The target is methylated-DNA--[protein]-cysteine S-methyltransferase from a Patescibacteria bacterium, possibly a single domain of it.

Target sequence: MNRFQYRVLKLTSEIPKGSITTYKILAEKLGTKAYKAVGSALKNNPTPIIIPCHRVVKSNGELGGFSSKVYRKEDLLREEGIEIKNNKIINFKERVYRF

Starting nanobody, numbered sequentially rather than by an antibody scheme: QVQLQESGGGLVQAGGSLTLSCAVSGLTVSPNIMGWFRQAPGKEREFVAAIVVSRDYTYYTDSVKGRFTISRDNAKNTVFLQMNSLKPEDTAVYYCAAVYFLEDEETGSVSLTMYWGQGTQVTVSS

In silico complex, binder last:
């Protein structure tokens, strides 16, 4: 695992249940504008759910990608009390966690 | 070498309770996350519960919410799963997991490593 992915996943582990953050917020917390690289690091998360990459969404409130054979991102977020309509988070601004 | 030792599994009647425990040893640092997974026959291993050690945040899969409680003992690197109101659907081998974010001070090398216990059988009869 490279240091960039390590830092992305370590920050992701801090996101509390019932909150989300964005690829942009994560990248900026790491001092970079490499938003795609953050997305790739999260896509390759070896331990989804326990490292809660499902809590990272797009800046426009859309869910974005998620790689799991067992779980769907929408279902995980709804289990945490997050409302979703038409692939977008309801009350997005109130749900955003900033490190 | 990191080792995880589960205990507390067994046979219980529907509606009953069990407490699982998992002791973690082999490193001087604490895990960053500890959790429980389970695997029923013919199914994939599924997430049950986790606790983020630094913040005591807990989270659960929906099917166990309100019935199961994850907790830990800081002094002993031990995690517990209190299982109440057990259902036959909870029958599975339960695995403890520990997640470490490690950094080698000399080389600057980093790793995310997840260690598993051997599993403990929980059987809930109707």

All structures and effects on binding described here are computed from models of the interface, not measured.

The first variant combines R55Y in the binder's CDR2 with F101W in CDR3. In the starting design, which serves as the reference, R55 forms a salt bridge with target E14 and hydrogen bonds to the E14 backbone and target Y97. F101 lies against target Y6, L9, K10 and I51. Under these substitutions, predicted affinity goes down sharply. The variant cannot be placed reliably on the target. Lost charge or added bulk could be responsible, but the pair cannot be separated.

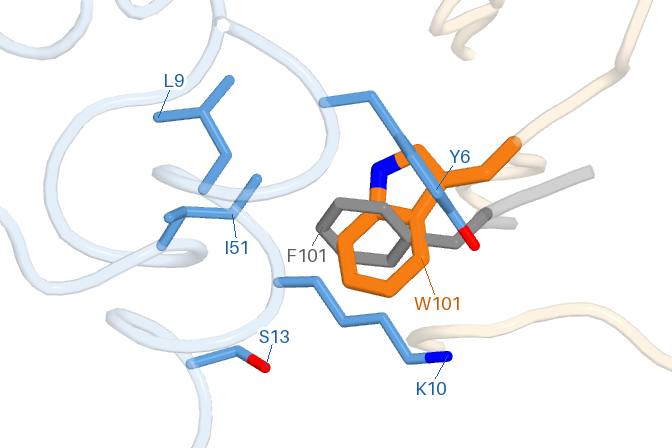
F101W beside target Y6, L9, K10 and I51, with the old side chain in gray, the new one in orange and target residues in blue. The close-ups each come from a single predicted structure, whose polar contacts are dashed; some don't hold up in repeat predictions, and the text doesn't count them.

The next variant pairs Y57T with F101L. Y57, in CDR2, rests on target P16, while F101 covers the patch around target Y6 and L9. Probably, the pair leaves the binder holding the target less tightly. Again no dependable binding mode emerges. Both substitutions replace a ring with a smaller side chain, so reduced contact surface at either site may contribute.

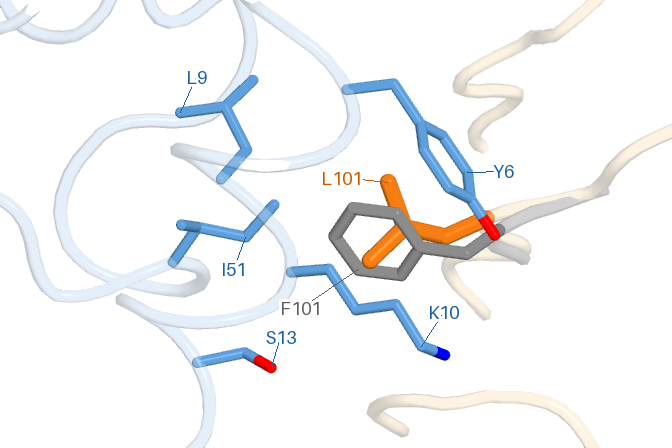
F101L beside target Y6, L9, K10, S13 and I51.

S111R alters a CDR3 serine that only grazes target M1 and Y6. With S111R, modelled binding comes out much weaker than for the reference. The position of the binder becomes uncertain, so contacts offer no explanation. A long, charged side chain may disturb the loop, whose neighboring V110 and L112 both lie on the target.

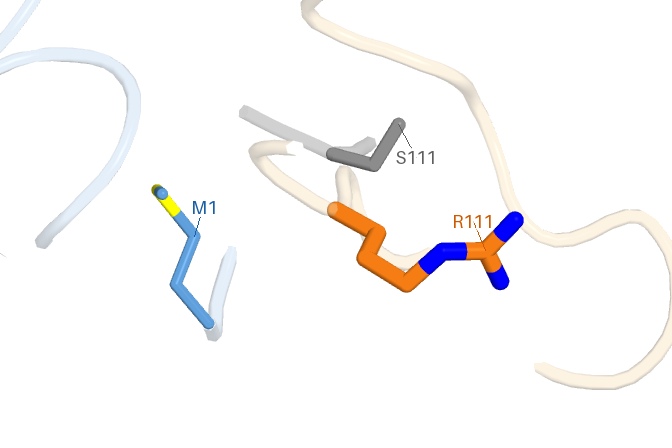
S111R near target M1.

R55Q changes only the binder arginine that engages target E14 and Y97. The variant's predicted affinity decreases. Glutamine just brushes E14, and the salt bridge and hydrogen bonds are gone. This suggests that polarity alone cannot replace arginine's reach and positive charge beside an acidic residue.

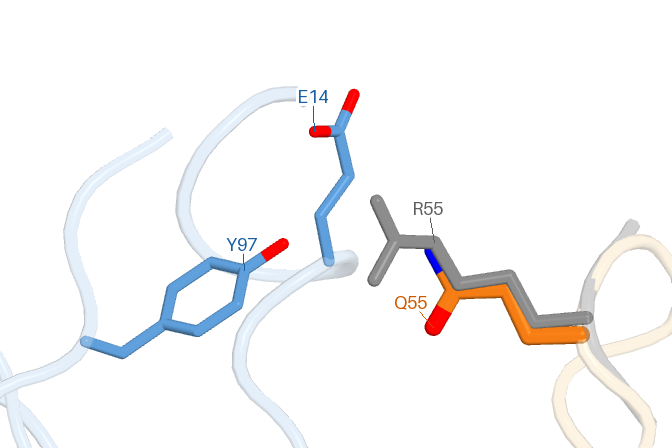
R55Q with target E14 and Y97.

V52Y enlarges a CDR2 residue that makes only marginal contact with target S13. Of the two, the reference and the V52Y variant, the better predicted binder is the variant. Y52 forms a hydrogen bond to the backbone of target I50, while binder Y59 loses its own bond to that backbone. Tyrosine probably helps by spanning a gap that valine leaves open and presenting a hydroxyl at the far end. This variant becomes the reference.

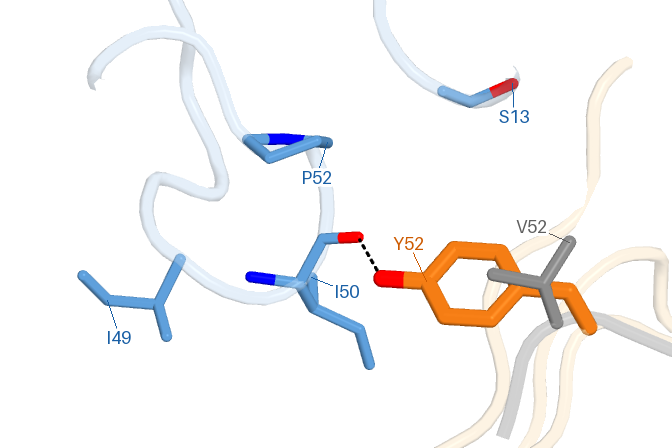
V52Y among target S13, I49, I50 and P52.

Y59V replaces a CDR2 tyrosine that now lies against target K17 and E80 and forms a hydrogen bond to E80. Under Y59V, computed affinity holds about steady. Valine keeps the contact with K17 and gives up E80, implying that the E80 interaction contributes little overall. The reference retains Y59.

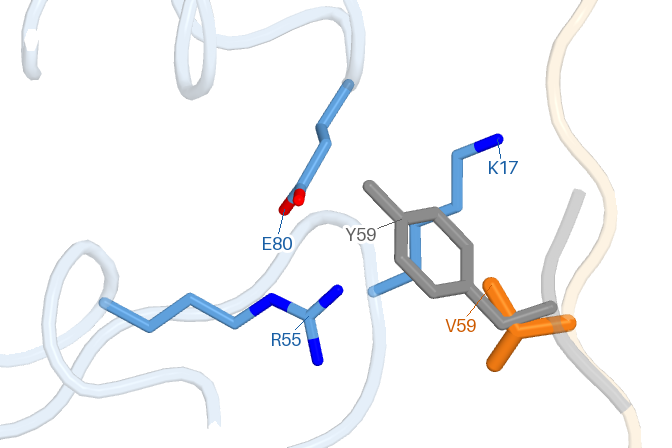
Y59V near target K17, R55 and E80.

L112V and M114P are introduced together in CDR3. L112 contacts target M1, L9 and I51, and M114 contacts target T47 and I50. The pair probably leaves the binder gripping the target more tightly. V112 meets M1, Y6, L9 and P46, while P114 sits against P46 and T47. Binder Y52 also settles against I50, although binder R55 loses its bond to Y97. Compact, less flexible residues may seat the loop better on this largely nonpolar surface, but neither can be credited individually. Both enter the reference.

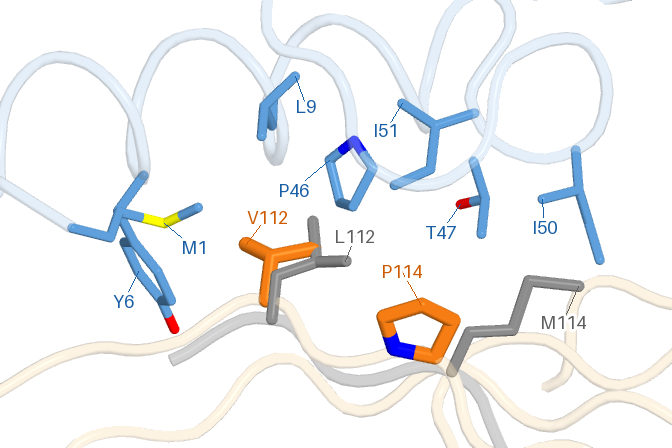
L112V and M114P against target M1, Y6, L9, P46, T47, I50 and I51.

Y59E puts an acidic residue in place of the tyrosine touching target K17 and E80. With Y59E, binding is predicted to be stronger than for the reference. E59 lies along K17, forms a hydrogen bond to its backbone and makes a salt bridge with the target's R55. In the binder framework, Y60 gains a backbone hydrogen bond to K17, D62 pairs with the charge of K17, and R45 takes over the backbone bond to target Y71 from F47. Binder Y52 loses its packing against I50, and binder R55 its bond to the E14 backbone. The likely advantage is a negative charge well placed between basic target residues. Y59E is carried forward.

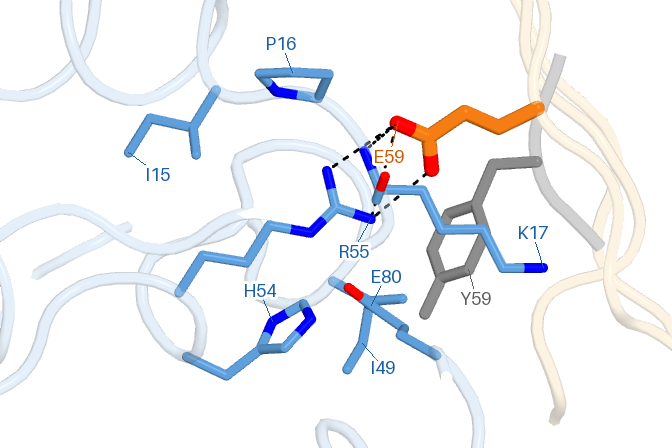
Y59E with target residues including P16, K17, R55 and E80.

Y52R replaces the tyrosine bonded to the backbone of target I50. Affinity is predicted to decrease. R52 bonds to the backbones of target S13 and I50, but brings its positive charge close to target R55. Binder A50 loses contact with I50, and E59 loses its bond to the K17 backbone. Repulsion and these losses plausibly outweigh the gains, which include a salt bridge from binder R55 to E14. Reaching the I50 backbone appears insufficient by itself.

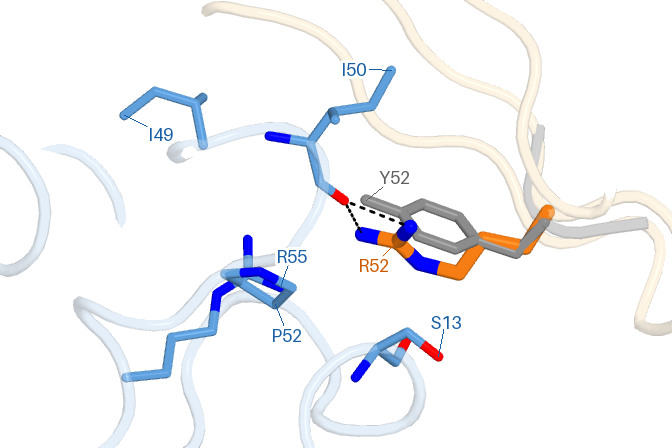
Y52R among target S13, I49, I50, P52 and R55.

Y57W is combined with L102V. Y57 rests on target P16 and now also bonds to the K17 backbone, whereas L102, in CDR3, only skims target Y6. Between the reference and this variant, the prediction favors the reference. W57 contacts E14 and P16 but lacks the bond to K17, and V102 remains peripheral. Binder E59 and R55 also lose their bonds to the backbones of K17 and S13, respectively. The larger ring may unsettle this polar network, though an effect of L102V cannot be excluded.

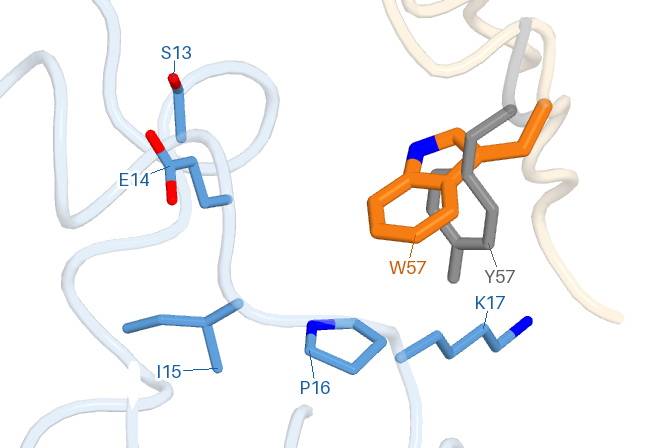
Y57W alongside target residues S13 through K17.

V112I slightly enlarges the CDR3 valine that touches target M1, Y6, L9 and P46. Under V112I, predicted affinity is essentially unchanged. Isoleucine keeps these partners and adds I51. Meanwhile, binder F101 trades L9 for S13, and binder A50 loses contact with I50. The site seems to accept either branched side chain, with gains and losses roughly canceling. V112 stays in the reference.

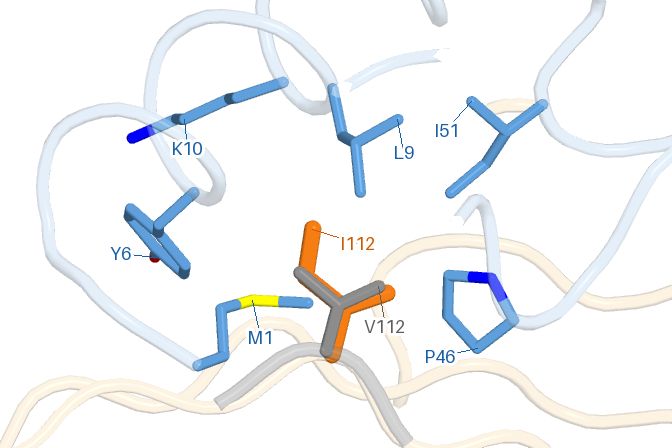
V112I among target M1, Y6, L9, K10, P46 and I51.

Another variant pairs R55L with T113Y. Binder R55 lies against target E14 and bonds to the S13 backbone, while T113, in CDR3, has no persistent target contact. These substitutions probably leave the binder less tightly bound. L55 still touches E14 but cannot form the hydrogen bond, Y113 finds no steady partner, and binder V110 loses target M1. Removal of arginine is a plausible cause, consistent with R55Q, although T113Y could also affect the loop.

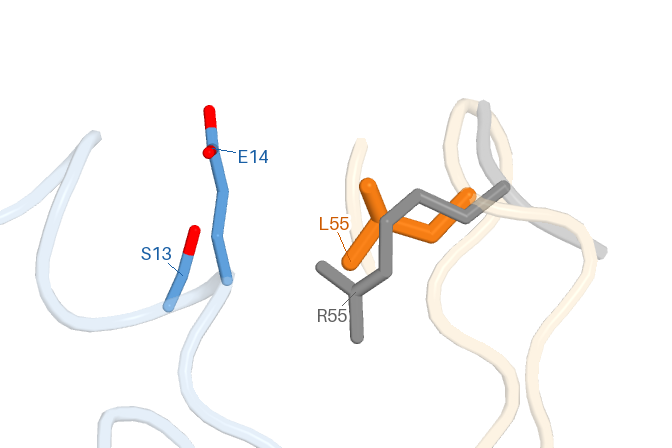
R55L beside target S13 and E14.

E59D and F101L each shorten an interface side chain. E59 engages target K17 and R55, and F101 contacts target Y6, L9, K10 and I51. With this pair, computed binding comes out far weaker than for the reference. D59 forms salt bridges with K17 and R55 but loses the bond to the K17 backbone. L101 retains Y6 and K10 and adds a backbone hydrogen bond to Y6, yet no longer reaches L9 or I51. Either loss could matter, and retaining the negative charge does not rescue the combination.

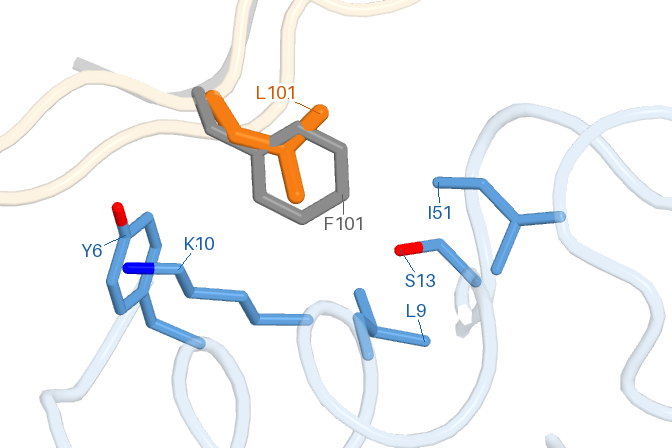
F101L near target Y6, L9, K10, S13 and I51.

E59S places a small, neutral residue where glutamate bonds to the target K17 backbone and pairs with target R55. Predicted affinity decreases steeply. Serine makes only slight contact with either residue, and a new contact between binder D62 and target E79 does not compensate. Serine probably lacks both the charge of glutamate and the packing against K17 that tyrosine and valine provide.

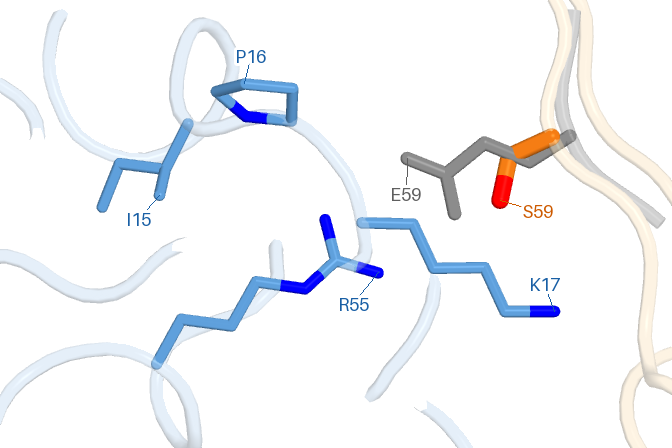
E59S near target I15, P16, K17 and R55.

E59W instead puts a large aromatic residue at the same site between target K17 and R55. Of the two, the reference is predicted to be the better binder by a wide margin. W59 lies against K17, I49 and R55, but the salt bridge and the bond to the K17 backbone disappear, and hydrogen bonds shift elsewhere in the interface. Filling the space apparently cannot replace glutamate's polar interactions.

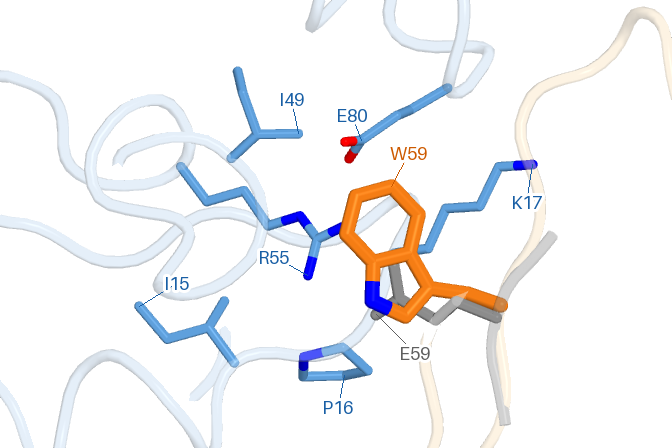
W59 replacing glutamate in E59W, among target residues including K17, I49, R55 and E80.

F101R introduces a positive charge in place of the ring contacting target Y6, L9, K10 and I51. Under F101R, expected affinity goes down greatly. No reliable complex is obtained, so the new contacts are unknown. Arginine is probably ill suited to a largely hydrophobic patch bordered by the positive charge of K10.

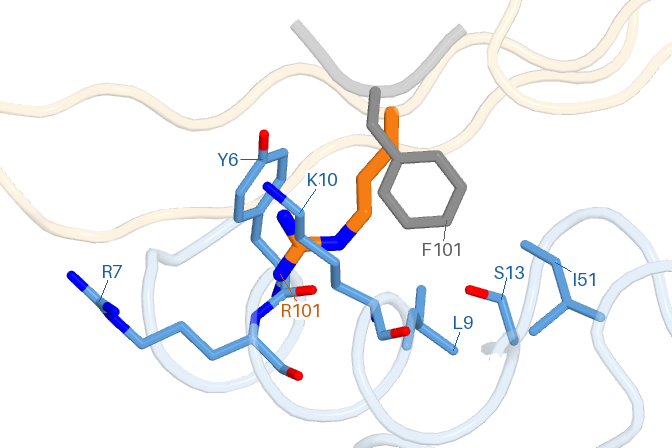
F101R laid onto the earlier design's pose, beside target Y6, R7, L9, K10, S13 and I51.

The best design overall carries V52Y, Y59E, L112V and M114P. It is predicted to bind far better than the starting nanobody, and its interface is modelled with confidence.

Final sequence: QVQLQESGGGLVQAGGSLTLSCAVSGLTVSPNIMGWFRQAPGKEREFVAAIYVSRDYTEYTDSVKGRFTISRDNAKNTVFLQMNSLKPEDTAVYYCAAVYFLEDEETGSVSVTPYWGQGTQVTVSS

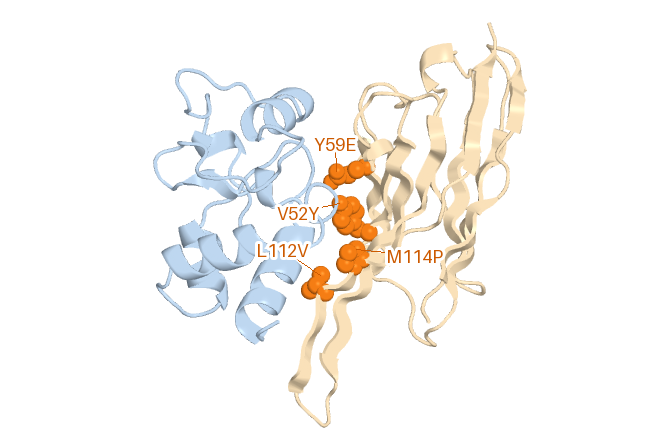
The final complex, with the target in pale blue, the binder in pale orange and side chains that differ from the start as orange spheres.

The predictions favor a binder that covers the target's nonpolar surface while matching the polar groups beside it. Target I50 is surrounded by binder I33, F37, A50 and V99, with framework F47 against neighboring I49. In CDR3, phenylalanine is preferred at 101 over the patch formed by Y6, L9, K10 and I51. Valine or isoleucine suits 112, alongside proline at 114 against target P46 and T47, while binder E103 and G108 engage target R3.

In CDR2, the predictions favor tyrosine at 52 to reach the I50 backbone, arginine at 55 beside target S13 and E14, and glutamate at 59 between target K17 and R55. Tyrosine at 57, against P16 and the K17 backbone, is best retained, although its replacements appear only in pairs. The predictions disfavor arginine at 52, 101 or 111, loss of the arginine at 55, and serine or tryptophan at 59. On this target, extra contacts appear to help only when the side chain's size and charge also fit the site.